Designing a small binder for ribosomal-protein-serine acetyltransferase

How can a small protein grip a surface where greasy side chains lie among charged ones? Covering hydrocarbon is generally favourable, but taking water away from a charge is costly unless a partner replaces it. A site on ribosomal-protein-serine acetyltransferase from Gammaproteobacteria poses this problem for a 93-residue minibinder.

Target sequence: MLPEIETERLILRAPKLGDEKPLNQAINRSLPELQRWMPWANDPSMQPTIRYVKEGITSWGLDVPRDFPMVIIHKESQHIIGASGFNDRSKPEVPLFEIGYWLETAFTGQGLATEMVHALTRFAFESFKAARVQIVTQVGNEASRRVAEKCGFILEATLKNYCVDSLSGKPSDDWIFVRFTE

Starting binder: SRYERLEAEAREEARLAAELLRANGMDDLADELVRDFNSFPYDDDDFVFLRVLLRQFQERFREEGLSADEVQDHLDFIFGDFREAARRAADSQ

Predicted complex (target, then binder):
Amino acid sequence: MLPEIETERLILRAPKLGDEKPLNQAINRSLPELQRWMPWANDPSMQPTIRYVKEGITSWGLDVPRDFPMVIIHKESQHIIGASGFNDRSKPEVPLFEIGYWLETAFTGQGLATEMVHALTRFAFESFKAARVQIVTQVGNEASRRVAEKCGFILEATLKNYCVDSLSGKPSDDWIFVRFTE
Amino acid sequence: SRYERLEAEAREEARLAAELLRANGMDDLADELVRDFNSFPYDDDDFVFLRVLLRQFQERFREEGLSADEVQDHLDFIFGDFREAARRAADSQ
């Protein structure tokens, strides 16, 4: 019923009851890095995490979901170490899917993001029959850029004043990285 | 109707969850669950949410044996936003 995507070191699965506390703990262990790029991380309390889990559980149960969130489980430790999936900017009617993700700070720099993005991209093309898969990231986020490039995404556009920079609170630009039907 | 089907599915899970609590001596929490389920104006998506969450609650309870405090935490997770919305509506009258 619900998909489970397995990689060498990770399991990606839909959120479920009980995920909220370990997910929030991973967020709170990662605040400096998350708050640099992710405006939602400015509120590290339980409430936004609870909302994410509730909305994710609901979305997977809908006849026509527009959001396909997945928690990231590190196989060896069995801990939740982040969140991923296809966010609410996805357009299943196209079909177009936008990958979003974050990893707990301690698990960055180990090739896990690349491993996960490969798996999500393959899942989108093979299971969701995507015509287009994209990654949108703020200009200057070089770690995210490198992951997209390693996974075969190409830069399609730079959108001016398309996001808010978490540090300054001012408009900033986004890169749009894409892959098309295989 | 789709609404009536979704309501019936969620109501069945609420009934089963309440039975599980009563079977484990938690009658006051079962009463709270039933009261909450019957207290709020739900739409179709809310019934999908309730069905899934109440089923997951039952599975976790059977697998781990939850304390009364843990049950209260899960009921607050499931129903808390509905309670708060109702409280705000009442305060605005």

Nothing here is measured: the structures and effects on binding are a computer model's presumably reasonable guesses. Each trial makes substitutions in the current lead, the best binder so far.

Trial 1 makes F49Y in binder helix 3, where phenylalanine rests against target K54 and T58. Is this predicted to favour binding or disfavour it?

Result: Disfavour it, and the starting design stays. The model cannot place the variant reliably, so the added hydroxyl's contacts are unknown.

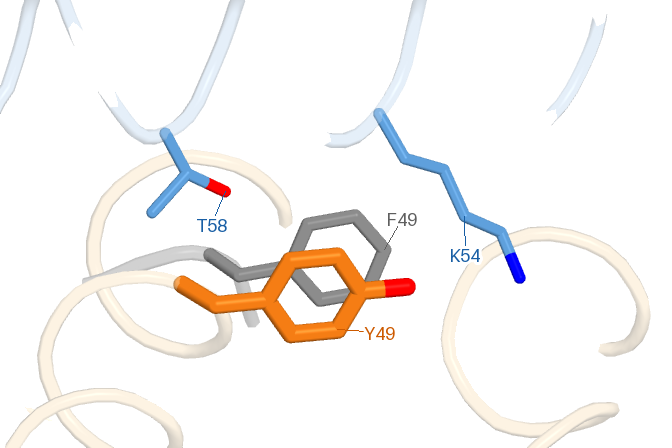
F49Y beside target K54 and T58, with the old side chain gray, the new one orange and target residues blue. Here and below, any dashes link polar atoms that lie close in one sampled model; the discussion ignores those that don't recur across predictions.

Trial 2 pairs R2E in helix 1 with D45F in helix 3. Binder R2 forms a salt bridge with target D63, while D45 grazes target T58 and L62. Is the target predicted to be held more firmly?

Result: No, less firmly, and the pose is uncertain. An acid facing target D63 could be repelled, but either substitution may be responsible.

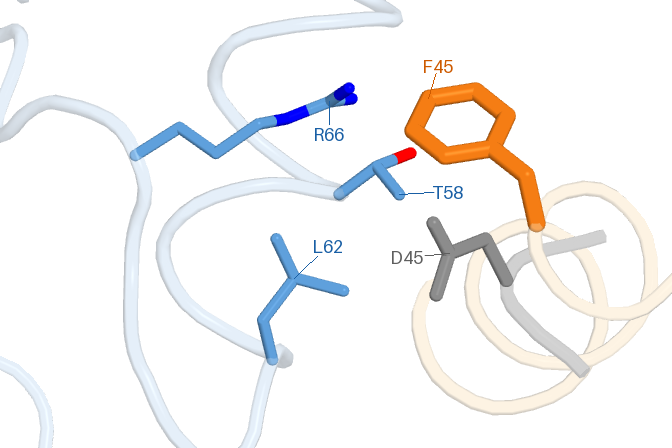
D45F with target T58, L62 and R66.

Trial 3 combines F49S with F77E in helix 4. Binder F49 contacts target K54 and T58, and F77 lies against target L17, E20, I50 and K54. Is this version expected to bind better than the current lead?

Result: No, they are on par, and neither substitution is kept. Serine hydrogen-bonds to target T58, and glutamate touches target I50 but sits near the like-charged E20. New contacts from binder L53 and the I78 backbone to target K54 may help offset the lost rings.

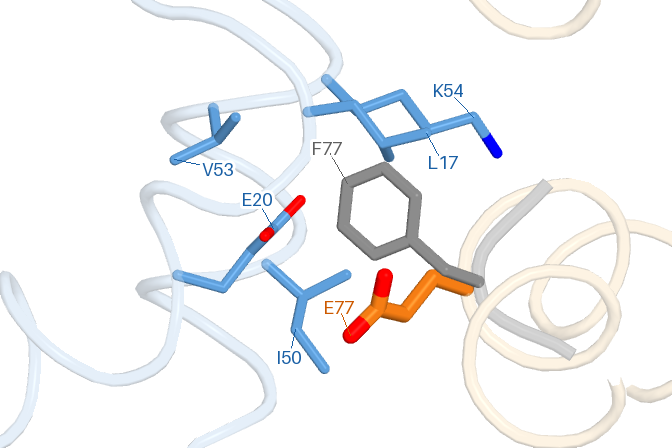
F77E among target L17, E20, I50, V53 and K54.

Trial 4 makes R2Y and D73E. Binder R2 pairs with target D63, while D73 in helix 4 has no lasting target contact. Do these substitutions help or hinder predicted binding?

Result: They help, and both enter the current lead. Tyrosine only brushes target D63, but glutamate forms a salt bridge with target K21. The longer acid's reach is a plausible reason, though it is not tested alone.

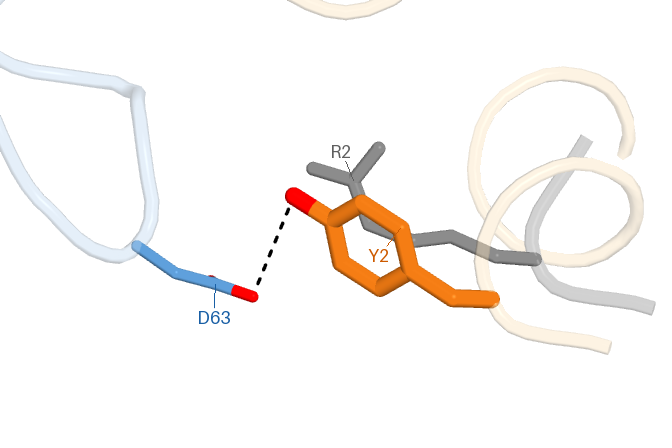
R2Y beside target D63.

Trial 5 makes E73P and D81N in helix 4, where the two acids pair with target K21 and K54 respectively. Does the modelled grip tighten?

Result: No, it loosens, and no dependable pose emerges. Both charges disappear and proline can disrupt a helix, any of which might explain the loss.

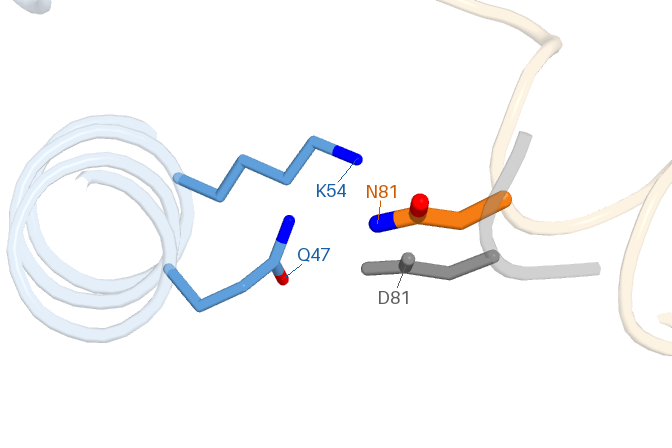
D81N with target Q47 and K54.

Trial 6 combines F49Q and D81Y, replacing the ring against target K54 and T58 and the acid paired with K54. Is this a better binder by prediction?

Result: No, a poorer one. Glutamine retains contact with target T58, but tyrosine hardly reaches K54. Neighbouring contacts shift, and binder R51 loses its hydrogen bond to the target G61 backbone. The missing salt bridge may contribute.

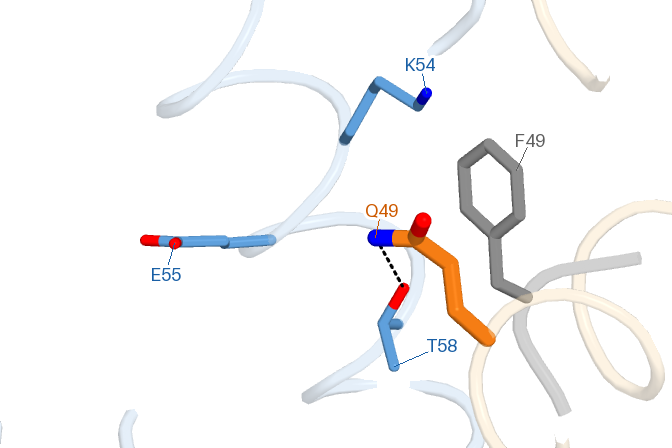
F49Q with target K54, E55 and T58.

Trial 7 makes R60W and D81W. Binder R60 in helix 3 hydrogen-bonds to the target L17 backbone, and D81 pairs with target K54. Does the prediction favour or disfavour the tryptophans?

Result: It disfavours them and leaves the binder's placement in doubt. Added bulk or lost polar contacts could be the cause.

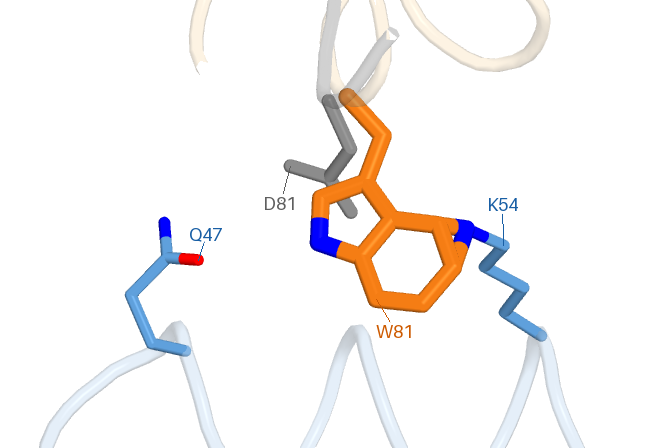
D81W with target Q47 and K54.

Trial 8 combines L54F and D81E. Binder L54 in helix 3 makes no regular target contact, and D81 bridges to target K54. Should we expect a firmer hold?

Result: Yes, a firmer hold is predicted, and both substitutions are kept. Glutamate retains the bridge and hydrogen-bonds to target Q47, while binder F54 stays off the target. Binder F49 gains contact with target I57, and binder F57 with target L17, although binder F77 lets go of target K54. Either longer reach or altered internal packing could be helping.

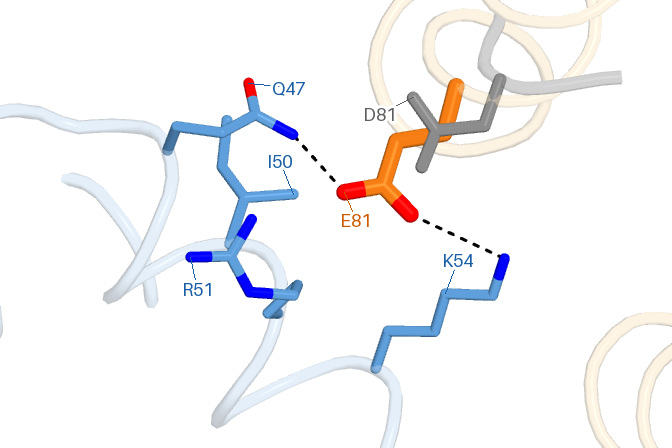
D81E among target Q47, I50, R51 and K54.

Trial 9 makes E4A and R60I. Binder E4 in helix 1 has no consistent target partner, and R60 now only skims target L17 and G18. Does this version outdo the current lead in predicted binding?

Result: Yes, and both substitutions carry forward. Alanine stays clear, while isoleucine settles against target L17. Binder E81 gains a salt bridge to target R51, and binder R5 loses one to target D63. Covering the leucine with hydrocarbon may help, but the credit cannot be divided.

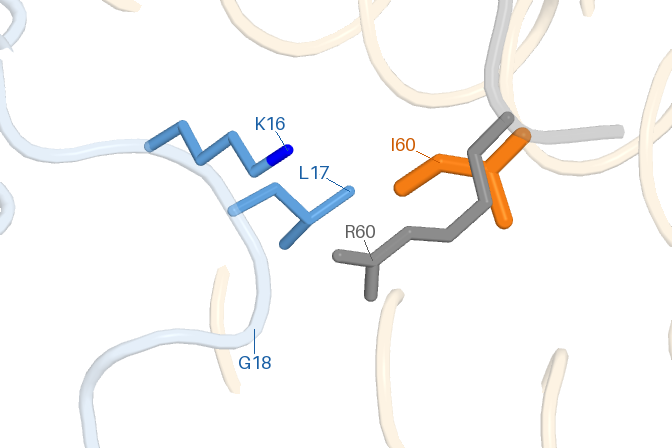
R60I beside target K16, L17 and G18.

Trial 10 makes L53A alone in helix 3, where leucine presses against target L17 and I57. Is computed binding helped or harmed?

Result: Greatly helped, and this becomes the current lead. Alanine scarcely meets either residue, yet binder F77 gains contact with target I57, binder I78 with target L17, and binder E81 hydrogen-bonds to target Q47. The smaller side chain probably lets helix 4 seat more closely.

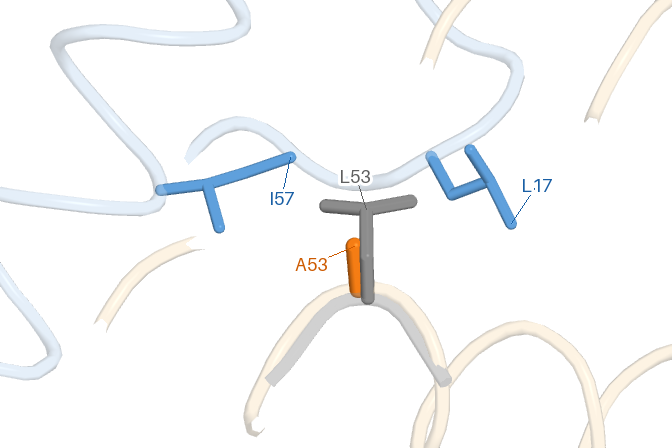
L53A with target L17 and I57.

Trial 11 pairs P41D, at a loop position without lasting target contact, with V52T in helix 3, where valine touches target I57. Is the target bound more firmly in the model?

Result: No, about as firmly, so the current lead stands. Aspartate finds no target partner, and threonine keeps the contact, perhaps because its shape resembles valine's.

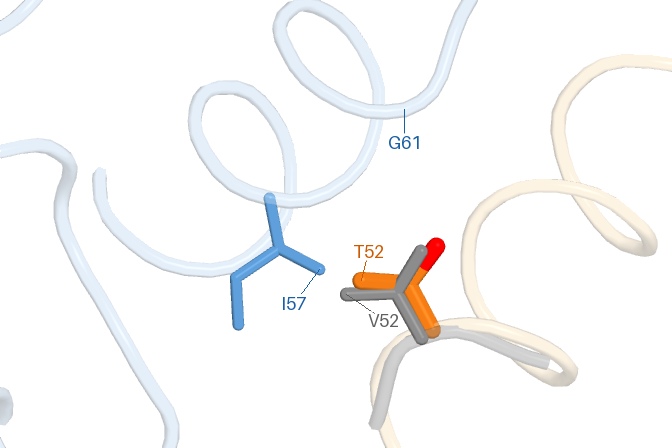
V52T with target I57 and G61.

Trial 12 makes D45W and A53E. Binder D45 now touches target T58 and forms a salt bridge with target R66, while A53 lies just within reach of target L17 and I57. Is this predicted to be the better binder?

Result: No, a far poorer one, with no trustworthy pose. Crowding a charge against greasy residues and losing a salt bridge are both plausible causes.

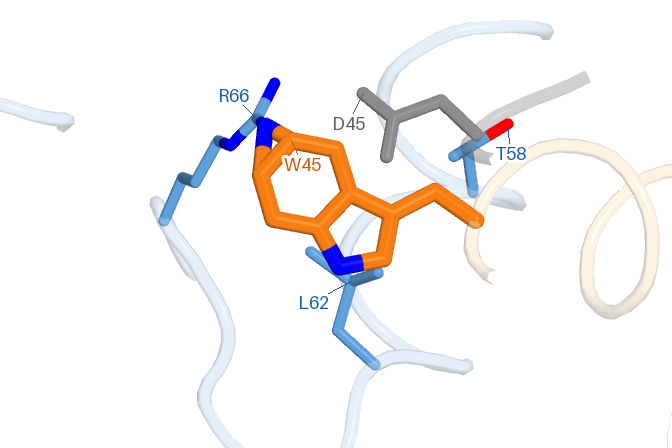
D45W with target T58, L62 and R66.

Trial 13 combines D43S and E81D. Binder D43 sits in a loop without a regular target partner, and E81 engages target Q47, R51 and K54. Do the substitutions favour or disfavour modelled binding?

Result: Neither, it seems, and they are not kept. Serine stays off the target, while aspartate holds target Q47 and K54 but loses R51. This suggests that either acid can serve here.

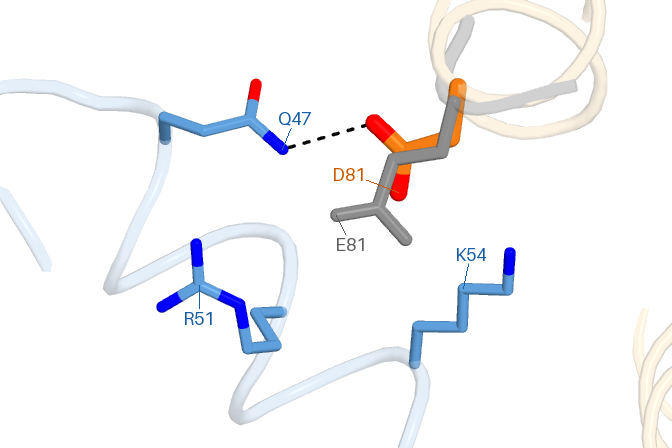
E81D with target Q47, R51 and K54.

Trial 14 makes F77R, at a ring now nestled among target L17, E20, I50, V53, K54 and I57. Is the predicted hold any firmer?

Result: No, it is weaker. Arginine forms a salt bridge with target E20 and touches target I50, but the other contacts vanish. The new charge pair apparently cannot repay the lost hydrophobic packing.

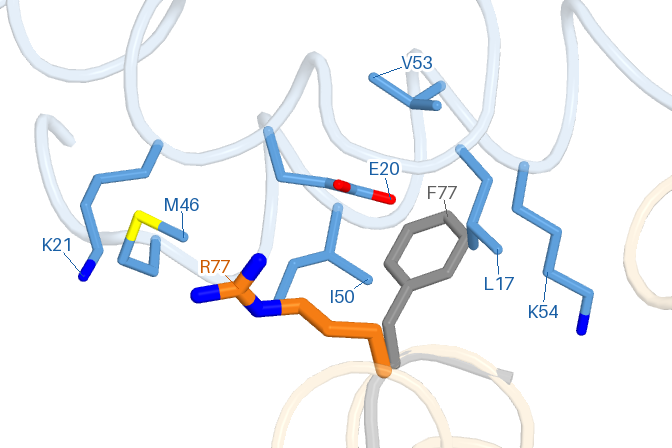
F77R among target L17, E20, I50, V53 and K54.

Trial 15 makes D44E in helix 3, where aspartate has no persistent target contact. Does the model rate this binder above the current lead?

Result: No, they are level, and the current lead stays. Glutamate also finds no target partner, which probably explains the indifference.

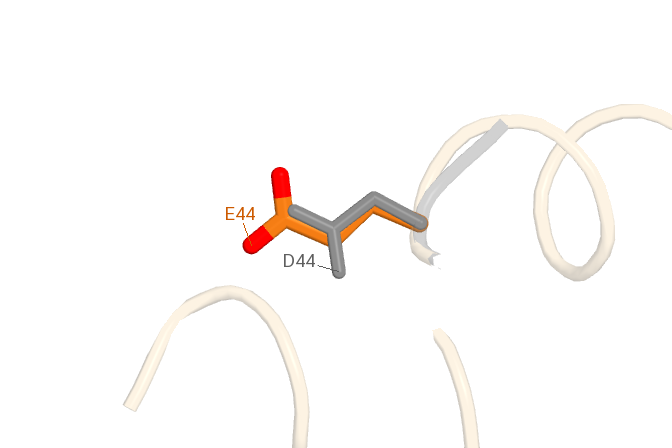
D44E, with no target residue near enough to draw.

Trial 16 pairs D45P with F82S. Binder D45 contacts target T58 and R66, and F82 in helix 4 lightly brushes target K54. Is the pair expected to strengthen binding or weaken it?

Result: Weaken it. Proline only grazes target T58, serine makes no lasting contact, and binder E81 loses its hydrogen bond to target Q47. Losing the bridge to target R66 may matter, as may removing the ring.

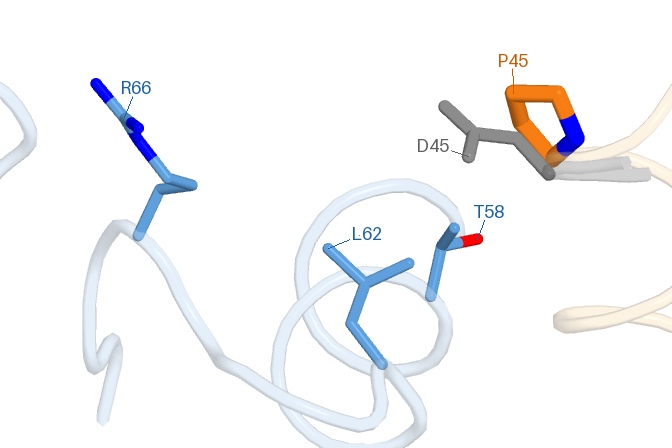
D45P with target T58, L62 and R66.

The best design overall comes from trial 10 and carries R2Y, E4A, L53A, L54F, R60I, D73E and D81E. It is predicted to bind far better than the start, with a confidently modelled interface.

Final binder: SYYARLEAEAREEARLAAELLRANGMDDLADELVRDFNSFPYDDDDFVFLRVAFRQFQEIFREEGLSADEVQEHLDFIFGEFREAARRAADSQ

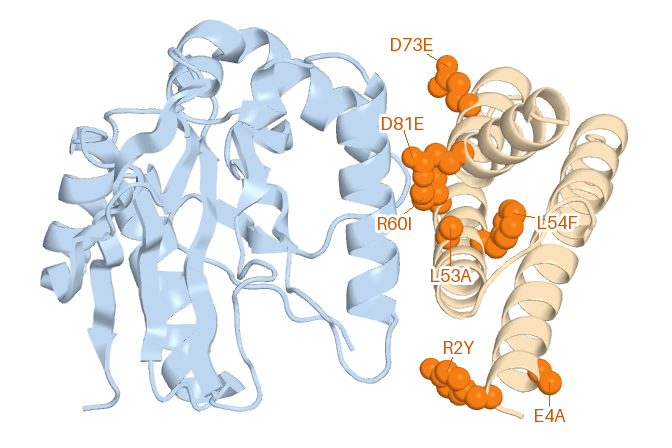
The final complex, with the target pale blue, the binder pale orange and side chains that differ from the start as orange spheres.

For this target, the predictions favour a hydrophobic centre on binder helices 3 and 4. Binder F57, I60, H74, F77 and I78 surround target L17, whose backbone hydrogen-bonds to binder Q56. Binder V48, F49 and V52 cover the target from K54 to L62, and binder R51 hydrogen-bonds to the target G61 backbone. The clearest preferences are alanine over leucine at binder position 53, and phenylalanine over arginine at 77 and over tyrosine at 49, although the starting design tolerates F49S and F77E together.

Around that centre, the predictions favour acids facing the target's positive charges: binder D45 opposite R66, binder E73 opposite K21, and either acid at binder position 81 opposite K54. They argue against replacing these acids with aromatic residues, proline or an amide, and against a charge at binder position 53, though all of this evidence comes from paired substitutions.